The target is a ricin-type beta-trefoil lectin protein from Nonomuraea fuscirosea.

Target sequence: MNSINHREPRTDRPHVRRAVRLSAMLTLISSLVVSTGGSALASEASPSAREMAVGSRLVNGDGDTSGKCLENAGGRGGPSLQMAPCHTNAHQSWYFHQLGSGYVQIRSHDVDAADKCITSYGHGDPMRMEFCDGGDHQRWWTGRQASPGWMQLSASNPGFSVCLDVKEHGESNIVQAWECGASNQGNQLWKWHSVG

Starting minibinder sequence: DDDFSKKERKNIAELLAQMLVGYEGNLKNPEEKYEKTLKALKKLAKKADSFVEFVEYVIKFLKSKGVSLEEVQDMLINALILYENSDFDD

The predicted pose of the binder on its target:
């Protein structure tokens, strides 16, 4: 028994371990809901099972963005963001740095974009990746959701909130700051998406 | 066994509070509702001895707020997905 840690050092990558734990805990949740008197929604065919892989992509809720993911364009730590066909490279891999109370910085797993944050320059301006400075222009509120997981990501702007927005209601590849609309406005909604 | 620690459960409780406030929509005093909900969920995270027990407490809590079991399942699943795509200070 004391050799368990020696048997699996090369298979204990943090992201693989987290994906296995996530899958197990999602199955557990389904069982607990059924045992509490829930319906047969906990069947293995539930939509949540398809989303169990560790996803680090962000997809947009507008139908015109189908097949596209949020990307730090060019993959070399440059400032530009865009919607681009989904792939598995690091410049489409994101994470939230939790600031508490529903606020996050949106950061990239791309080593070339280390310590950079998605940054607003105000209503109507394209988003950019800039070094994280702790300022309000890099602080996004995640608490307004059209349904669980579909997040309206908003930041402060004088007089109104701006949202992470795919320009022209998703028909463009430009990702911009734009006045937040209704909570169900698809081109301002974002969800974690897995690839692989 | 890679169970979620009490600190990890507290972080998951924070994300559940975000989702509950967003789900309820046009709330008066949404910040106050968030803080009250967060306080309640953190108490459940501290009280629980395992993630299973925490989930059981959360299911009962959300049912008492009128959330359907289907919606509870969606909230828990998406809170875990959000947790796995987040890092936290310390």
């Amino acid at each position: 028994m004391n050799s368990i840690n020696h048997r699996e050092p090369r298979t204990d990558r943090p992201h693989v371990r987290r994906a296995v734990r996530l899958s197990a805990m999602l199955t557990l949740i389904s069982s607990l809901v059924v045992s509490t008197g829930g319906s047969a929604l906990a069947s293995e065919a539930s939509p949540s099972a398809r989303e169990m892989a560790v996803g680090s992509r962000l997809v947009n809720g507008d139908g015109d963005t189908s097949g596209k993911c949020l990307e730090n364009a060019g993959g070399r730590g440059g400032p530009s963001l865009q919607m681009a066909p989904c792939h598995t490279n690091a410049h489409q891999s994101w994470y939230f740095h939790q600031l508490g109370s529903g606020y996050v910085q949106i950061r990239s797993h791309d080593v070339d974009a280390a310590d950079k944050c998605i940054t607003s320059y105000g209503h109507g301006d394209p988003m950019r990746m800039e070094f994280c400075d702790g300022g309000d222009h890099q602080r996004w509120w995640t608490g307004r959701q059209a349904s669980p997981g579909w997040m309206q990501l908003s930041a402060s702007n004088p007089g109104f909130s701006v949202c992470l927005d795919v320009k022209e209601h998703g028909e463009s590849n430009i990702v911009q700051a734009w006045e937040c609309g209704a909570s169900n406005q698809g081109n301002q909604l974002w969800k974690w998406h897995s690839v692989g | 066994d890679d169970d979620f620690s009490k600190k990890e459960r507290k972080n998951i409780a924070e994300l559940l509070a975000q989702m509950l406030v967003g789900y309820e929509g046009n709330l008066k005093n949404p910040e106050e509702k968030y803080e009250k909900t967060l306080k309640a969920l953190k108490k459940l995270a501290k009280k629980a001895d395992s993630f299973v027990e925490f989930v059981e407490y959360v299911i009962k809590f959300l049912k008492s707020k009128g959330v359907s079991l289907e919606e509870v399942q969606d909230m828990l699943i998406n809170a875990l997905i959000l947790y796995e795509n987040s890092d936290f200070d310390d």

All structures here are computed models, and every binding outcome is a prediction drawn from them, not a measurement.

Problem: Would you keep or drop a binder mutant carrying Glu8Ala, Val52Ile, Glu70Met and Phe88Ala?

Solution: Drop it; predicted binding suffers greatly. Originally, Glu8 in helix 1 forms a salt bridge with target Arg21, Val52 in helix 3 meets target Leu28 and Leu32, and Phe88 in the C-terminal tail rests against target Gln98. The mutant cannot be placed reliably, so the cause is unclear.

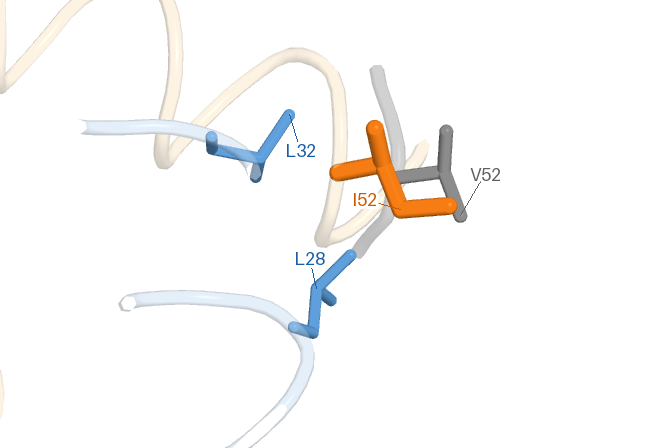
Val52Ile beside target Leu28 and Leu32, with the old side chain gray, the new one orange and target residues blue. Each close-up shows one of several predicted models, with close polar atoms joined by dashes; a bond that most other predictions lack is treated as absent in the text.

Problem: Would a mutant with Asp2Glu, Tyr34Arg, Glu70Leu and Leu80Val be predicted to bind less well than the starting design?

Solution: No, comparable binding is predicted. In helix 4, Val80 trades target Leu22 and Ile29 for Leu26, while Leu70 reaches target Glu44. Arg34 in helix 2 gives up target Ser101. Gains and losses may cancel, and the starting design stays.

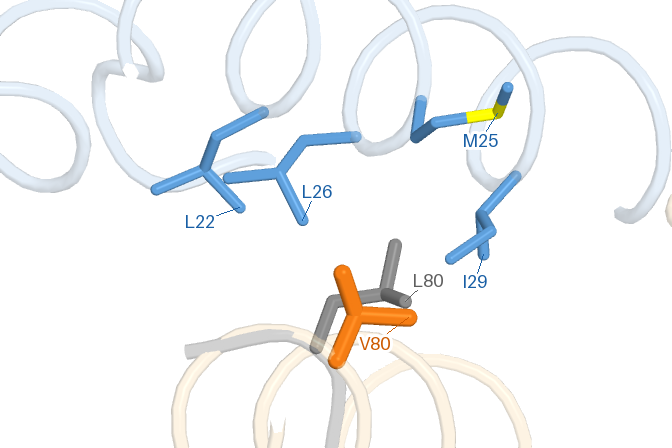
Leu80Val with target Leu22, Leu26 and Ile29.

Problem: In what direction, if any, would Val55Trp, Ile59Asn, Gln73Leu and Ile77Val move predicted binding?

Solution: In neither; the prediction stays put. These mutations in helices 3 and 4 thin the contacts with the target's hydrophobic helix. Trp55 loses target Ile29, Asn59 loses Leu32 and Val33, Val77 only grazes Leu26, and Leu73 cannot hydrogen-bond to Ser30. New contacts elsewhere may compensate.

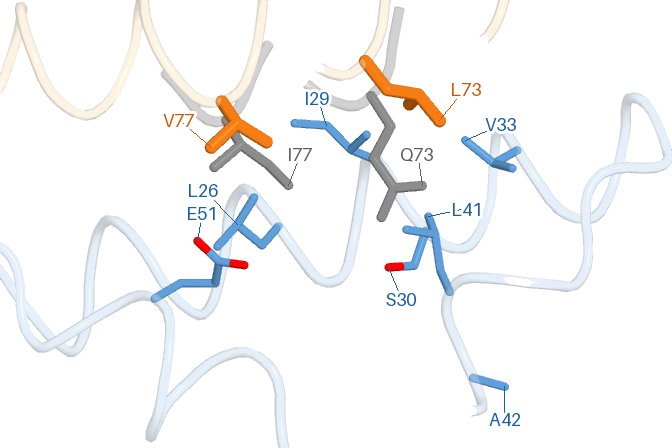
Gln73Leu and Ile77Val near target Leu26, Ser30 and Val33.

Problem: Would you keep or drop Met19Val with Leu82Met?

Solution: Keep it; predicted binding improves, making this the best design so far. Val19 in helix 1 largely withdraws from target Gln145. Met82 in helix 4 keeps target Phe96 but leaves Trp192, and binder Pro30 gains target Trp141. Flexible methionine may suit the aromatic surface, though neither mutation is tested alone.

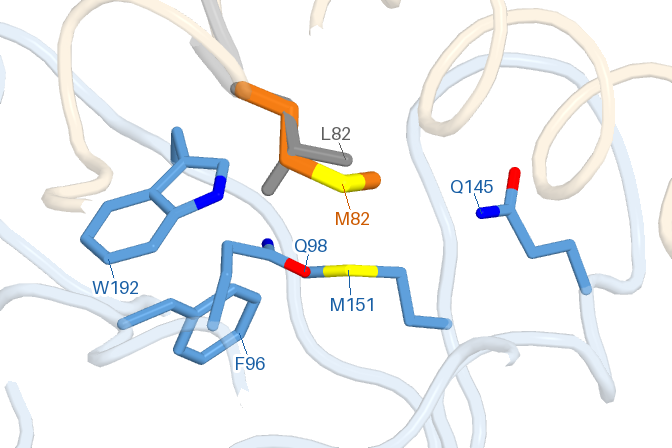
Leu82Met with target Phe96, Met151 and Trp192.

Problem: Would a mutant with Gln18Arg, Val55Thr, Asp87Pro and Phe88Lys be expected to bind less well than the best design so far?

Solution: Yes, weaker binding is expected. Asp87 in the tail hydrogen-bonds to target His97 and pairs its backbone with target Phe96 and Gln98. Proline, which lacks a backbone NH, holds none of this. The binder shifts, with Lys88 leaving target Gln98 and binder Arg18 forming a salt bridge to target Asp115.

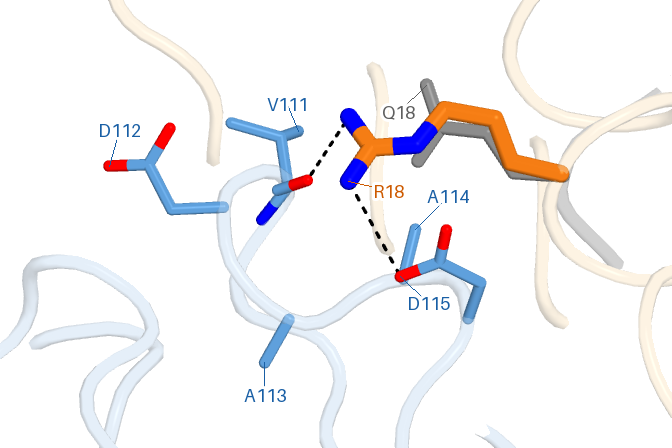
Gln18Arg near target Val111, Ala114 and Asp115, with the old binder overlaid on the new pose.

Problem: Which way, if any, would Gln18Arg, Val19Met, Leu27Phe and Leu38Ala move predicted binding?

Solution: Neither way; the prediction holds level. Binder Arg18 in helix 1 preserves glutamine's contacts with target Gly102 and Thr142 and adds a hydrogen bond to target Gln98, so arginine need not displace the binder. Met19 only brushes target Gln145, and binder positions 27 and 38 make no lasting contact.

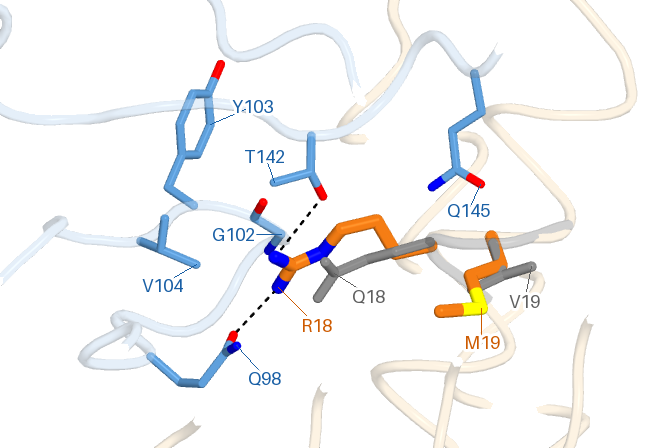
Gln18Arg and Val19Met near target Gln98, Gly102, Thr142 and Gln145.

Problem: Would you keep or drop Phe4Glu, Glu8Trp, Glu84Trp and Asn85Phe?

Solution: Drop it; predicted binding falls sharply. Glu4 and Trp8 swap roles, with the former now salt-bridging target Arg21 and the latter covering target Met25. At the end of helix 4, Trp84 and Phe85 reach target Met52, but binder Asp74 loses target Pro148 and binder Ile81 loses target Trp192. The bulky rings may unseat the helix.

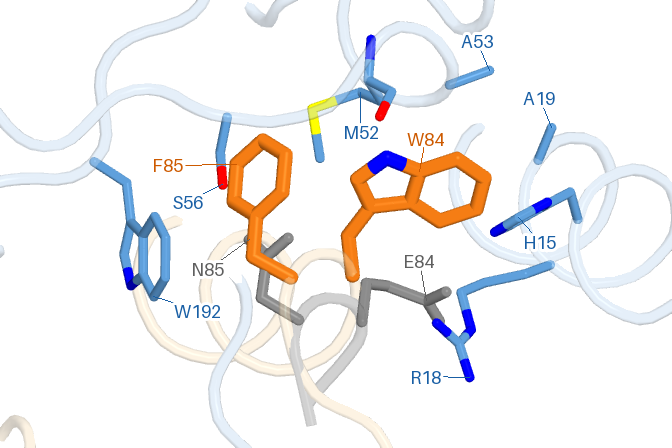
Glu84Trp and Asn85Phe near target Arg18, Met52 and Trp192.

Problem: Would a mutant with Phe88Leu and Asp89Gln be predicted to bind less well than the best design so far?

Solution: Yes, weaker binding is predicted. Leu88 still touches target Gln98, but Gln89 abandons aspartate's hydrogen bond to target His97 for one to target Arg18. Binder Ser86 also loses its hydrogen bond to Gln98, suggesting a loosened tail.

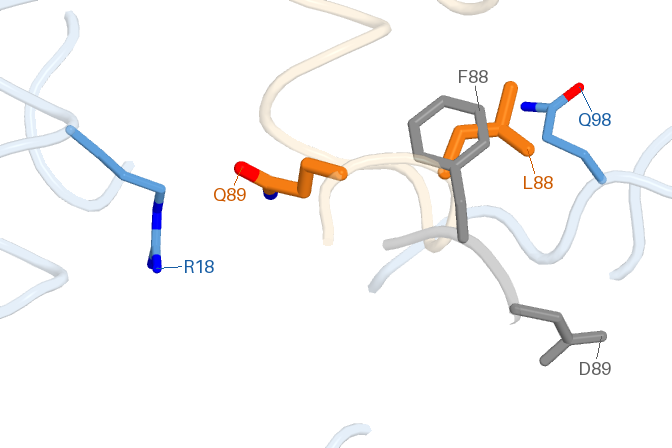
Asp89Gln and Phe88Leu near target Arg18 and Gln98, with the old binder overlaid on the new pose.

Problem: In what direction, if any, would Glu8Leu and Glu14Leu move predicted binding?

Solution: In neither; computed binding is about the same. In helix 1, Leu8 exchanges the salt bridge to target Arg21 for nonpolar contact with target Met25, while Leu14 settles against target Gly100. The salt bridge appears dispensable here.

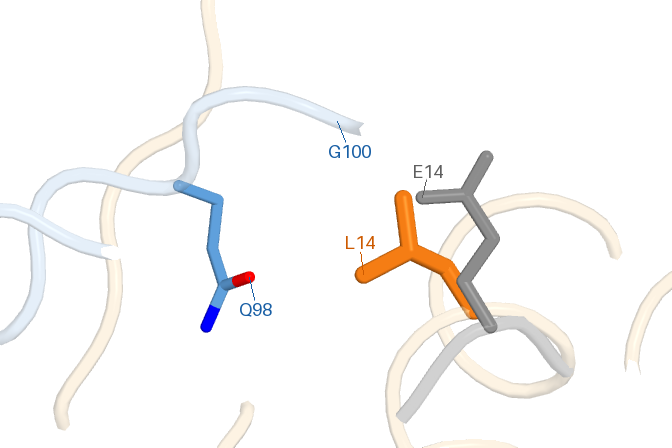
Glu14Leu beside target Gln98 and Gly100.

Problem: Would you keep or drop Gly22Ala, Tyr23Phe, Val52Ser and Glu84Gln?

Solution: Either way; predicted binding hardly shifts, so the best design so far stays. In helix 1, Ala22 gains target Gln145 while Phe23 loses Pro148. Ser52 retains only target Leu28. Gln84 lies against target Arg18 and Leu22 as glutamate does, suggesting that this position needs no charge.

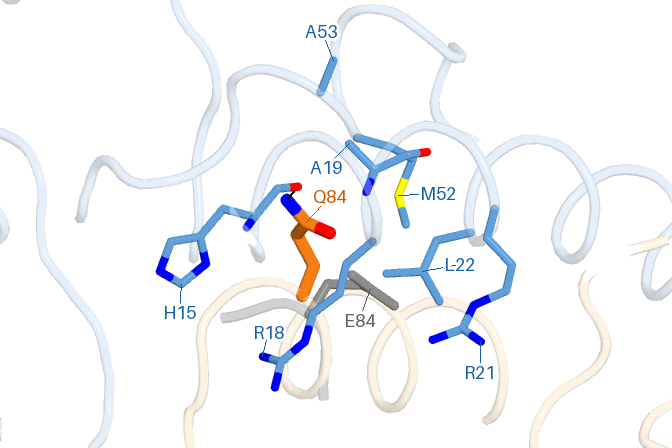
Glu84Gln beside target Arg18 and Leu22.

Problem: Would Glu8Thr, Gln73Glu, Asn85Thr and Asp87Gln be expected to weaken binding?

Solution: Yes, weaker binding is expected. Glu73 preserves the hydrogen bond to target Ser30, and Thr85 adds one to target Trp192. However, Thr8 loses the salt bridge, and Gln87 loses target His97 despite keeping its backbone pairing. The longer side chain at 87 may fit poorly.

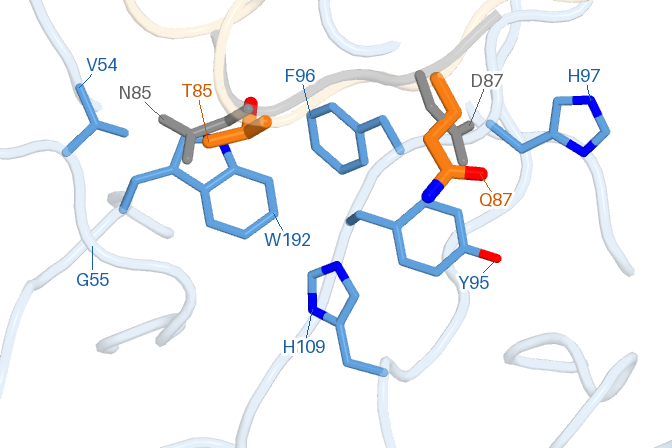
Asn85Thr and Asp87Gln near target Phe96, His97 and Trp192.

Problem: Which way, if any, would Gly22Ser, Leu69Pro, Ser86Asn and Asp87Glu move predicted binding?

Solution: Steeply downward, in the prediction. Ser22 hydrogen-bonds to target Gly143, and Asn86 maintains the bond to target Gln98. Glu87 gains a salt bridge with target Arg10 but loses His97. Pro69 slips from target Thr36 and Gly37 to Gly38 and might also strain helix 4.

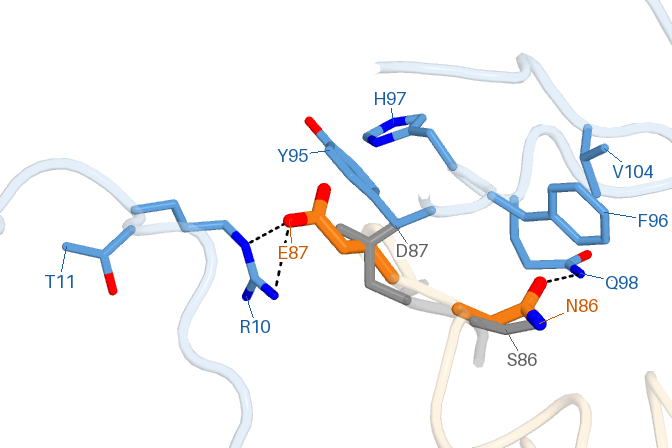
Asp87Glu and Ser86Asn near target Arg10, His97 and Gln98.

Problem: Would you keep or drop Val19Gln, Tyr34Gln, Leu76Phe and Asp87Glu?

Solution: Drop it; predicted binding is far weaker. Gln19 and Gln34 only skim the target, Phe76 retains target Ile29, and the binder shifts. Glu87 again misses target His97, suggesting that negative charge is no substitute for aspartate's shorter reach.

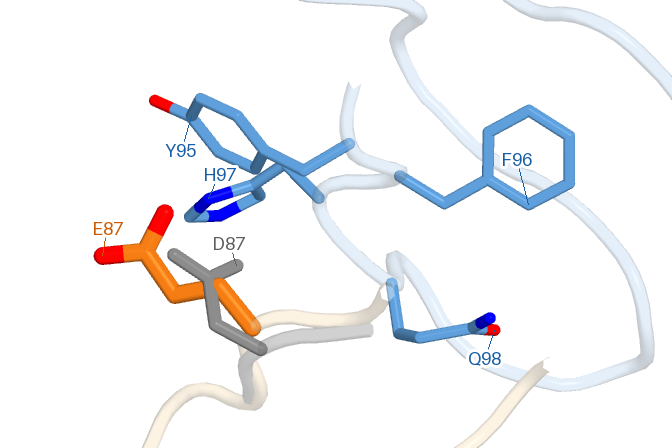
Asp87Glu beside target Tyr95, Phe96, His97 and Gln98.

Problem: Would a mutant with Val52Glu, Glu56Lys, Asn78Ala and Glu84Val be predicted to bind less well than the best design so far?

Solution: No, better binding is predicted, and these mutations are carried forward. Glu52 and Lys56 both retain target Leu32, and their opposite charges, a turn apart, may stabilize helix 3. Ala78 keeps target Pro148 but not Gly149. Val84 keeps target Arg18 and Leu22, adding a backbone hydrogen bond to Arg18. The smaller side chains may seat helix 4 better, as binder Ile77 and Ile81 gain target Ala49 and Met52, respectively.

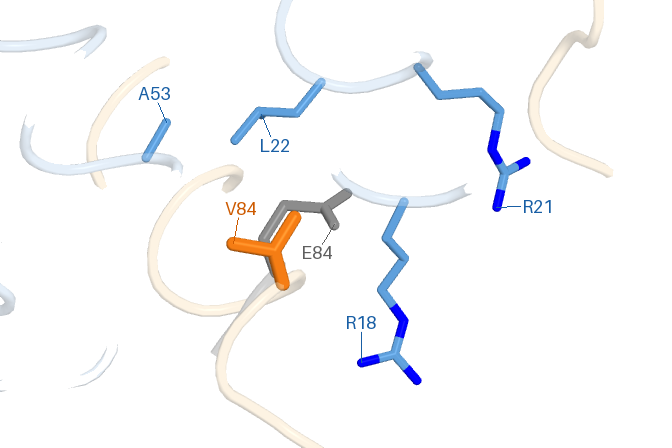
Glu84Val beside target Arg18, Arg21 and Leu22.

Problem: In what direction, if any, would Phe4Tyr and Asp87Ile move predicted binding?

Solution: Far downward, by prediction, and no reliable complex emerges. Tyr4 adds a hydroxyl to the N-terminal ring that covers target Arg21 and Met25, while isoleucine's side chain cannot hydrogen-bond to target His97. Earlier mutants cast suspicion on position 87, but either mutation could be responsible.

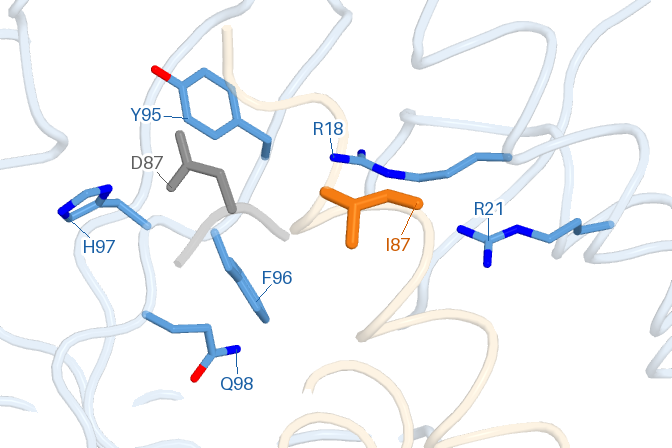
Asp87Ile near target Tyr95, His97 and Gln98, with the mutant overlaid on the earlier design's pose.

Problem: Would you keep or drop Leu15Glu, Tyr23Met, Glu52Gly and Glu70Val?

Solution: Either way; predicted binding is similar, and the best design so far stays. In helix 1, Glu15 replaces nonpolar contact with target Gln98 with a hydrogen bond, and Met23 adds target Gln145 to Ser147 and Pro148. Gly52 nearly lets go of target Leu28 and Leu32, perhaps offsetting these gains.

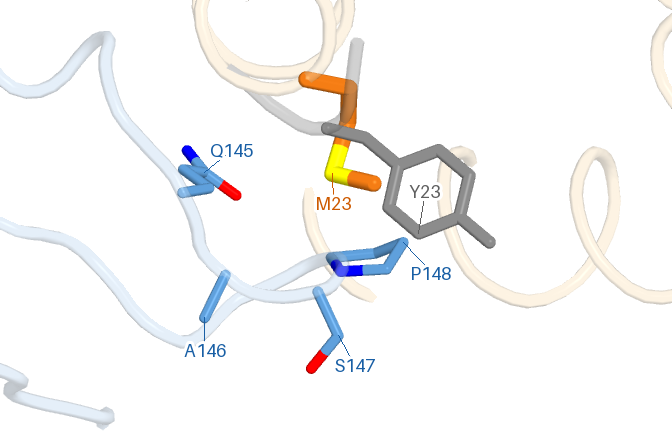
Tyr23Met along target Gln145, Ser147 and Pro148.

Problem: Would Asp1Ser, Asp2Val, Leu15Val and Leu38Ala be expected to weaken binding?

Solution: No, better binding is expected, and all four are retained. Ser1 and Ala38 make no lasting contact, Val2 grazes target Arg21 and Met25 as aspartate does, and Val15 recedes from target Gln98. Binder Glu31 gains target Tyr103 and binder Met82 gains target Met151, but the mutated residues' own contacts do not explain the improvement.

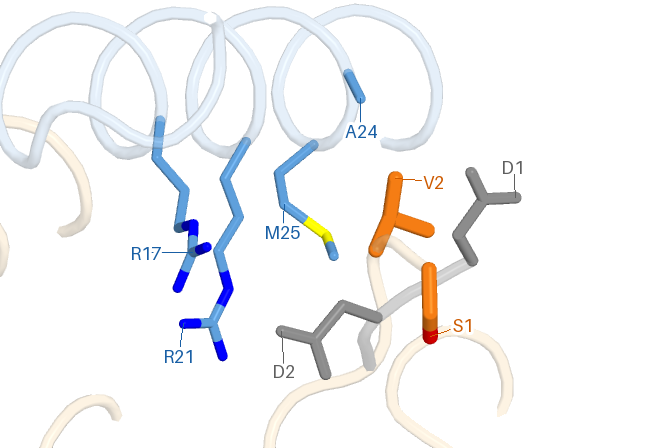
Asp2Val and Asp1Ser near target Arg21 and Met25.

This mutant is the best design overall, predicted to bind far better than the starting one: SVDFSKKERKNIAEVLAQVLVGYEGNLKNPEEKYEKTAKALKKLAKKADSFEEFVKYVIKFLKSKGVSLEEVQDMLIAALIMYVNSDFDD

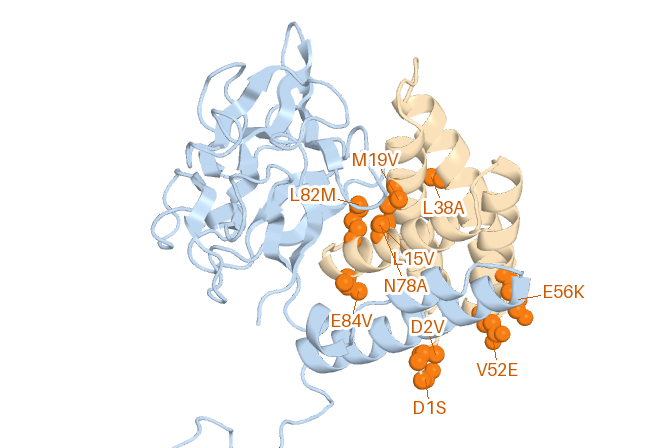
The final complex, with the target pale blue, the binder pale orange and side chains that differ from the start as orange spheres.

The predictions favor a binder that covers the target's hydrophobic helix, from Leu22 to Val33, with nonpolar side chains: binder Phe4, Phe51, Val55, Ile59, Leu76, Ile77 and Leu80. Several tolerate replacement, as do binder positions 52 and 70. Helix 4 also supplies Ile81 and Met82 for target Trp192, Phe96 and Met151, with compact Ala78 and Val84 on either side. On the binder's first two helices, polar Gln18 bonds to target Gln98 and Gly102, while the rings of Tyr23 and Tyr34 meet target Pro148 and Trp141.

The most sensitive region appears to be binder Asn85 to Asp89, which lies along target Tyr95 to Gln98. The predictions favor backbone pairing there, small polar residues at 85 and 86, phenylalanine at 88, and short aspartates at 87 and 89 to hydrogen-bond with target His97. Every mutant altering this stretch is predicted to bind worse, although none isolates a single mutation. The models argue against replacing Asp87, even with glutamate, against crowding positions 84 and 85 with aromatic rings, and against assuming that an extra contact means better predicted binding.